# Side-chain edits in a minibinder against a pyridoxamine 5'-phosphate oxidase family protein

The target was a pyridoxamine 5'-phosphate oxidase family protein from Lactobacillaceae.

Target sequence: MRRTDRELTDISQIKSILADAEVIHLGIRTDCYPYVVPTNYGYEFDTNNQLTLYIHGAPVGHKRDLIAEDGRVGFAIDTDGQVLNPKDPDHDTPSFKYRSVMGYGDAKLVDDLDQKRYALQRIALHEVGHEWSNLPDAAVEHVGIIQITVNQFTAKANPGDSQKYVQN

Starting binder sequence: MKYYEDVLSSLLERDFPEEFKEMLRFLRDAVRAVKKEIEEEGLGDTEEGKRRFEKAARFLINMYETEYELTVAQ

Computed backbone of the complex, before any changes:
């Protein structure tokens, strides 16, 4: 039986991972090796717990060209990474604390100015706690936005048993 | 905190199109507003305030860096 003791199914715990993490590792398809880019993100869940991710970057470039040709992407978001040392090394081995969300979805390039402004606000709110609701049109026009509709995500965590591991 | 403001002010003295200068003025004003907010919270001389300011300033500048080839914080 596969290890299920680290799987998270509670949506509130999954939402807390997205709120606490800062970097998405985005996997983009190419005709050869997979291309992986770490970047900042914004996000939202709708009333059905559908996840949308928002990425900003240059308004033109190779990443955008790849997504325009094939928008299927993978992603991983993680936080809390820490080596855990056992209190009793004769009976327990080192472990690794983490919380992660991973999955895949369909990316698209956003062109509409109001949709880009909304995406930037979601990214800024998540990353720095500030929406900048009055971004001028010129500022919004010069940013490239990628929106990801997430088709599937799973989550895993190892919080570490405080009875077994030294806490830092 | 002053580094980002000084860079943006220096860029505004250069011969760029007015549309780009309007964006630079917005960025400078936004950086100043973040600094003021942190100082009003009493965090201006703390590591937390410095970290918070750096994060916001980097987000603002990185949003446009590749489009306009800004050299700050590479």
């Amino acid at each position: 039986m596969r290890r299920t003791d680290r799987e998270l199914t509670d949506i509130s715990q999954i939402k807390s991972i997205l709120a606490d993490a800062e970097v998405i590792h985005l996997g983009i398809r190419t005709d050869c090796y997979p291309y992986v880019v770490p970047t900042n993100y914004g996000y939202e869940f709708d009333t059905n717990n559908q996840l949308t991710l928002y990425i900003h970057g240059a308004p033109v470039g190779h990443k955008r060209d790849l997504i325009a040709e094939d928008g299927r992407v993978g992603f991983a978001i993680d936080t809390d990474g820490q080596v855990l040392n056992p209190k009793d090394p004769d009976h327990d081995t080192p472990s690794f604390k983490y919380r992660s969300v991973m999955g895949y979805g369909d990316a698209k390039l956003v062109d509409d100015l109001d949709q880009k402004r909304y995406a930037l606000q979601r990214i800024a709110l998540h990353e720095v706690g500030h929406e900048w609701s009055n971004l001028p049109d010129a500022a919004v026009e010069h940013v490239g936005i990628i929106q990801i509709t997430v088709n599937q995500f799973t989550a895993k965590a190892n919080p570490g048993d405080s009875q077994k591991y030294v806490q830092n | 905190m002053k580094y980002y403001e000084d860079v943006l002010s220096s860029l505004l003295e250069r011969d760029f199109p007015e549309e780009f200068k309007e964006m630079l003025r917005f960025l400078r004003d936004a950086v100043r507003a973040v600094k003021k907010e942190i100082e009003e919270e009493g965090l201006g001389d703390t590591e937390e305030g410095k970290r918070r300011f750096e994060k916001a300033a980097r987000f603002l500048i990185n949003m446009y860096e590749t489009e306009y080839e800004l050299t700050v914080a590479q």

All structures and effects on binding were computed rather than measured, and are best read as plausible estimates.

## Binder helix 3 and its neighbors

Round 1 combined A30->L in binder helix 2 with K55->I in helix 3. A30 had only grazed target W132, while K55 had formed a salt bridge with target E22 and a hydrogen bond to the backbone of target E127. The calculation disfavored the pair, so the starting design remained the template, the best design so far and the basis for the next edits. The variant could not be placed reliably on the target. Isoleucine can make neither of lysine's polar contacts, which may have mattered, although crowding by L30 was also possible.

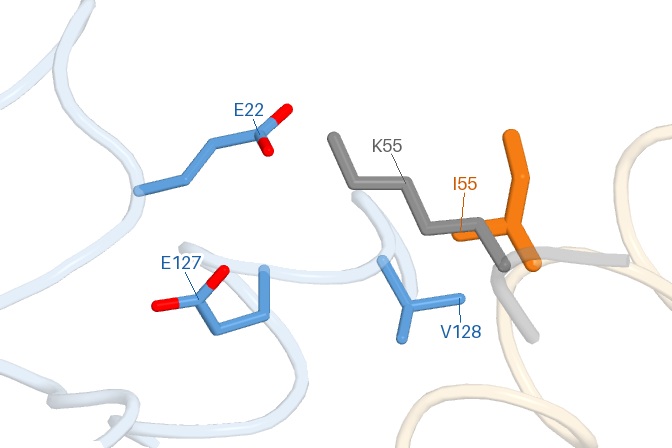
Binder edit K55->I, with the old side chain in gray, the new one in orange and target E22, E127 and V128 in blue. In every panel, a dashed line is a polar contact in that particular model; the text counts only contacts that most of the models share.

Round 2 made the single edit E67->L in helix 3, where the glutamate had rested against target H142. The calculation was indifferent, and the template was kept. The variant's placement was uncertain, so no contacts could be assigned to the leucine.

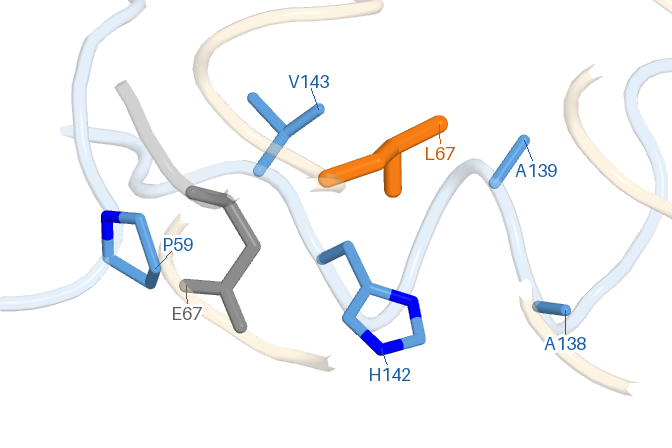
E67->L overlaid on the template's pose, near target P59, A139, H142 and V143.

In round 3, Y64->F removed the hydroxyl from a helix 3 tyrosine that had hydrogen-bonded to the backbone of target A139 and packed against target A139, H142 and V143. The edit was neither favored nor disfavored and was not retained. F64 touched only A139, while binder F26 gained a contact with target N134. The hydrogen bond thus appeared dispensable in this pose.

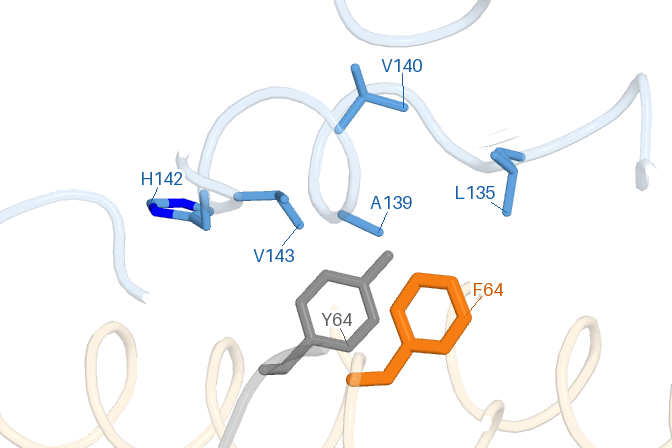
Y64->F beside target L135, A139, V140, H142 and V143.

Round 4 paired L60->M with M63->Y, both in helix 3. L60 had lain against target W132, and M63 against target L120. This variant was disfavored by the calculation and set aside. No dependable pose emerged. A rigid tyrosine may have fitted poorly where flexible methionine had sat, but its effect could not be separated from that of M60.

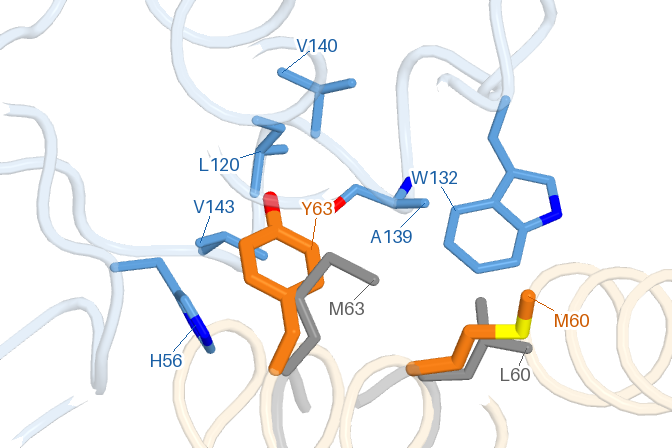
M63->Y and L60->M overlaid on the template's pose, among target H56, L120, W132 and V143.

Round 5 tested A56->V at a helix 3 position that had contacted target V128. The calculation rated it about level with the template, which stayed in place. Valine kept that contact and also reached target H130 and W132. There seemed to be room for a small branched side chain, although the added contacts brought no predicted benefit.

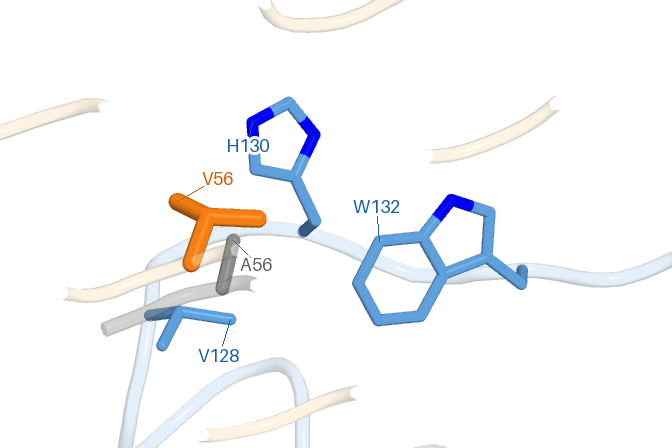
A56->V with target V128, H130 and W132.

Round 6 introduced A56->K and M63->F, replacing residues that had touched target V128 and L120, respectively. The calculation disfavored the combination, and it was dropped. The binding mode was left unresolved. A long, charged lysine near nonpolar residues could have been costly, as could a ring at position 63. Both variants with an aromatic residue there had fared worse, but each carried a second edit.

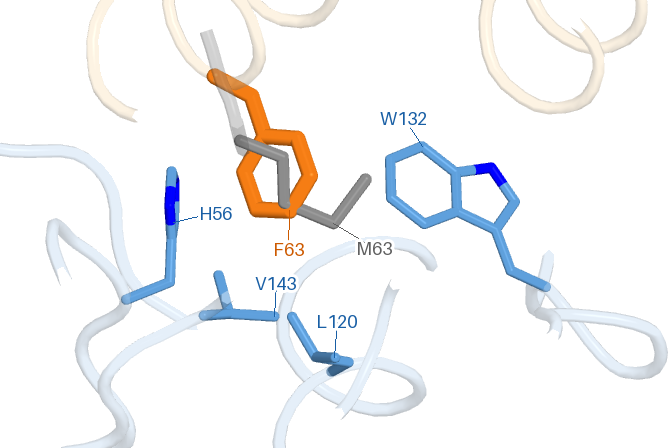
M63->F with target H56, L120, W132 and V143.

Round 7 joined F59->L to Y64->F. F59, in helix 3, had sat against target I123, A124, V128 and W132, and Y64 had engaged target A139, H142 and V143. The calculation showed no clear preference, leaving the template unchanged. The binder shifted, with L59 meeting target N40, H56, I123, E127 and W132, and F64 meeting target H142. Binder F26 moved from target L135 and P136 to A138 and H142, binder V34 reached target W132, and the salt bridge from binder K55 was lost. Gains and losses may have roughly cancelled.

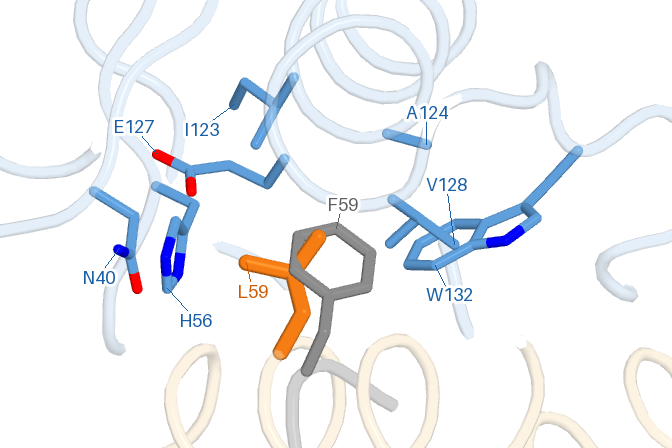
F59->L among target N40, H56, I123, A124, E127, V128 and W132.

Round 8 reversed a charge with E67->K, at the position that had leaned on target H142. The result was essentially neutral, and the edit was not carried forward. K67 made no persistent target contact, while binder F26 picked up target N134. Together with the leucine result, this suggested that charge at position 67 mattered little in the starting pose.

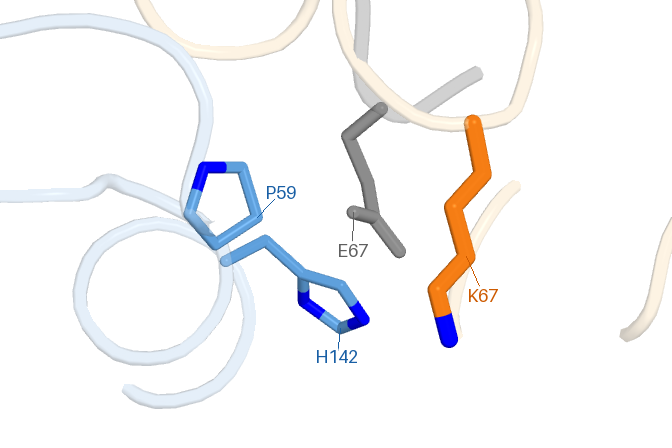
E67->K near target P59 and H142.

## Binder helix 2 and the target segment from W132 to H142

Round 9 combined A30->V with Y68->W. A30 had been in marginal contact with target W132, and Y68, in helix 3, had had no stable partner on the target. The pair was disfavored by the calculation and discarded. Its pose was too uncertain to interpret. Both variants that enlarged A30 had lost ground, consistent with limited space there, although neither isolated that edit.

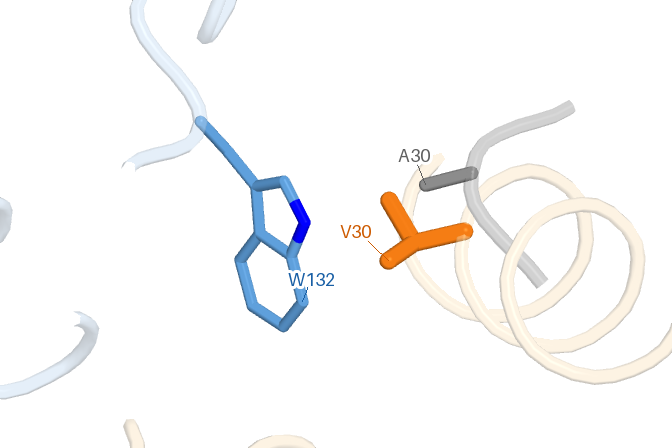
A30->V next to target W132.

Round 10 made the edit F26->I in helix 2, where the phenyl ring had lain on target L135 and P136. The calculation strongly favored it, and the variant became the template. The binder settled into a different pose, with I26 against target A138, A139 and H142. Further along the helix, binder A33 met target P136, and binder V34 and E37 met target W132. Binder K55 lost its salt bridge to target E22, A56 left target V128, and F59 left target A124. The smaller, branched side chain probably let more of helix 2 lie along the target, outweighing those losses.

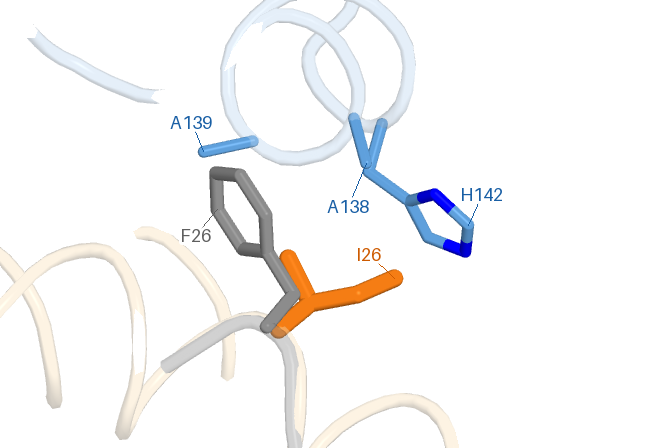
F26->I with target A138, A139 and H142, the earlier binder superimposed on the new pose.

Round 11 tested V34->P together with E48->R. V34 had packed against target W132, whereas E48, in helix 3, had made no lasting target contact. The variant was strongly disfavored by the calculation, and the template stood. No trustworthy placement was found. Proline lacks the backbone amide hydrogen needed within a helix, so distortion of helix 2 beside W132 was a likely cause, though a contribution from R48 could not be excluded.

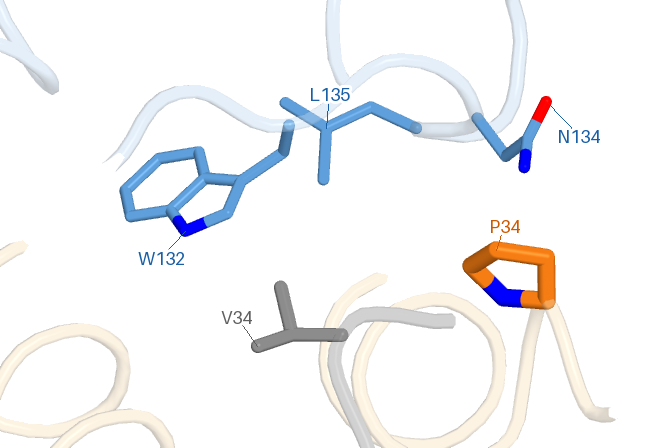
V34->P overlaid on the template's pose, near target W132, N134 and L135.

## The target surfaces around H56 and H130

Round 12 placed a negative charge in helix 3 through T66->E. The threonine had not consistently touched the target. The calculation registered little difference, and the edit was not adopted. E66 only brushed target H56, and binder E37 lost a contact with target S133. Position 66 was probably too peripheral to have much influence.

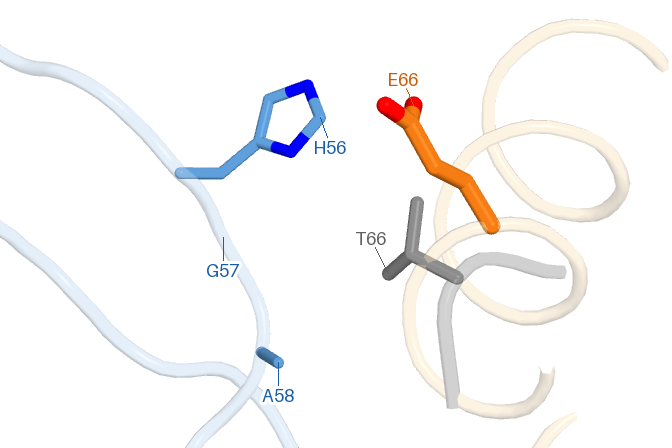
T66->E beside target H56, G57 and A58.

Round 13 combined R52->I and A56->S, one turn apart in helix 3. In the template, R52 had packed against target H130 and hydrogen-bonded to it, and A56 had touched target W132. The pair was strongly favored by the calculation, and both edits entered the template. I52 kept the packing on H130 without the hydrogen bond, while S56 stayed against W132 and added a hydrogen bond to it. Binder E37 traded target W132 for H130, and binder F59 gained target H56. A small hydroxyl can satisfy the indole NH of tryptophan, and isoleucine offers a less flexible packing surface than arginine. Either or both could have accounted for the gain.

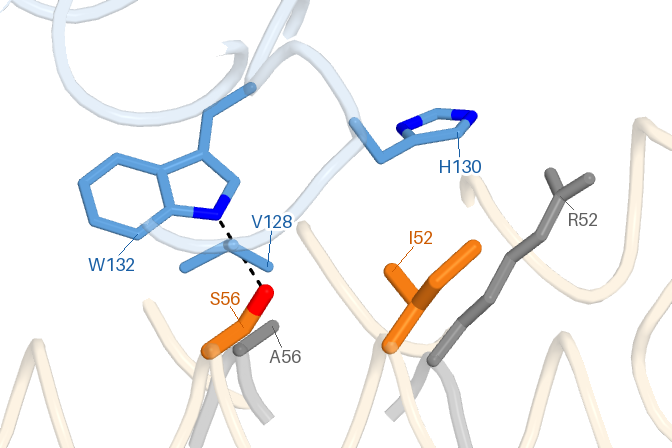
A56->S and R52->I with target V128, H130 and W132.

Round 14 altered binder helix 2 with E22->Q and V34->E. Binder E22 had lightly touched target H142, and V34 had rested on target W132. The calculation strongly disfavored this variant, and neither edit was kept. The pose changed, leaving Q22 without a regular partner and E34 hydrogen-bonded to target H130. Binder I26 exchanged target A138 and H142 for P136, which binder A33 no longer reached, while binder F20 and M23 met target H142 and A138, respectively. Replacing a nonpolar neighbor of W132 with a carboxylate plausibly displaced the helix, although the edit was not tested alone.

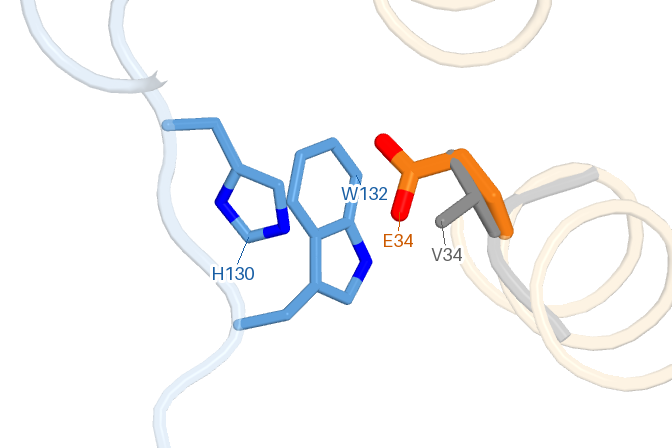
V34->E with target H130 and W132, the earlier binder superimposed on the new pose.

Round 15 trimmed a side chain with E67->A. In the template's pose, the glutamate had lain across target G57, A58 and P59. The calculation favored neither version, so the template was retained. A67 touched only A58, which suggested that the carboxylate and its wider reach had offered little net benefit.

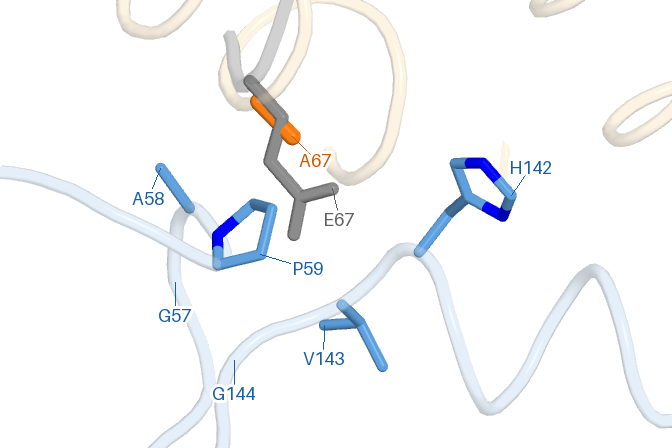
E67->A near target G57, A58, P59, H142 and V143.

Round 16 paired F59->Y with E67->I. F59 had contacted target N40, H56, I123, E127 and W132, and E67 had contacted target G57, A58 and P59. The calculation favored the pair, which was taken into the template. Y59 hydrogen-bonded to target H56 and exchanged I123 for V128, keeping its other partners, while I67 packed against target G57, A58 and V143. Binder T71 gained target P59, and binder Y64 lost target H142. Tyrosine plausibly suited a partly polar site and isoleucine a largely nonpolar one, but their contributions were not separated.

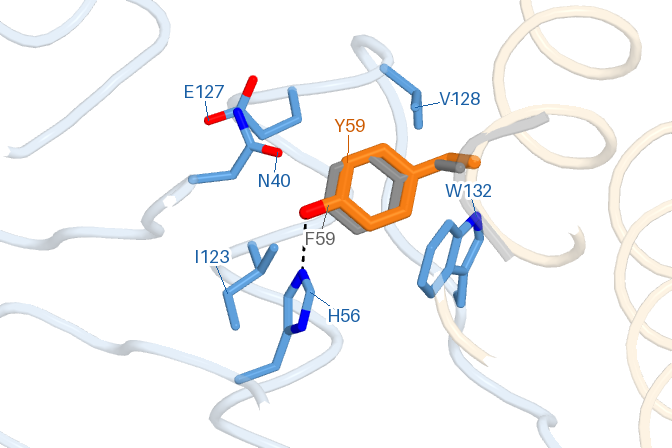
F59->Y among target N40, H56, I123, E127, V128 and W132.

## The interface as a whole

The best design came from round 16 and carried F26->I, R52->I, A56->S, F59->Y and E67->I. The calculation strongly favored it over the starting design, and its interface was predicted with confidence.

Final binder sequence: MKYYEDVLSSLLERDFPEEFKEMLRILRDAVRAVKKEIEEEGLGDTEEGKRIFEKSARYLINMYETIYELTVAQ

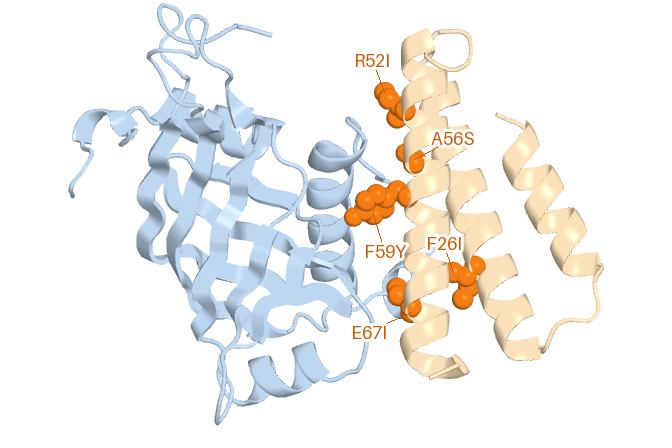
The final complex, with the target in pale blue, the binder in pale orange and side chains that differ from the start as orange spheres.

The predictions favored a binder that surrounded target W132 from two helices, using nonpolar V34 and L60, a small hydrogen-bonding S56 and an aromatic Y59 that also hydrogen-bonded to target H56. The clearest single preference was for branched, aliphatic isoleucine over phenylalanine at position 26, facing target A138, A139 and H142. Target H130 was met by nonpolar I52 and by the binder glutamates E37 and E41, with E37 also hydrogen-bonding to target S133. Binder M63, Y64 and I67 supplied largely nonpolar packing around target V143, although position 67 tolerated varied side chains and the Y64 hydroxyl was dispensable in the starting pose.

The predictions went most strongly against variants with proline or glutamate at binder position 34. They also disfavored those with larger residues at 30, aromatic rings at 63, isoleucine at 55 or lysine at 56, though all of these cautions rested on paired edits. Overall, they favored compact nonpolar side chains along intact helices, with hydroxyl groups where target W132 and H56 could pair with them.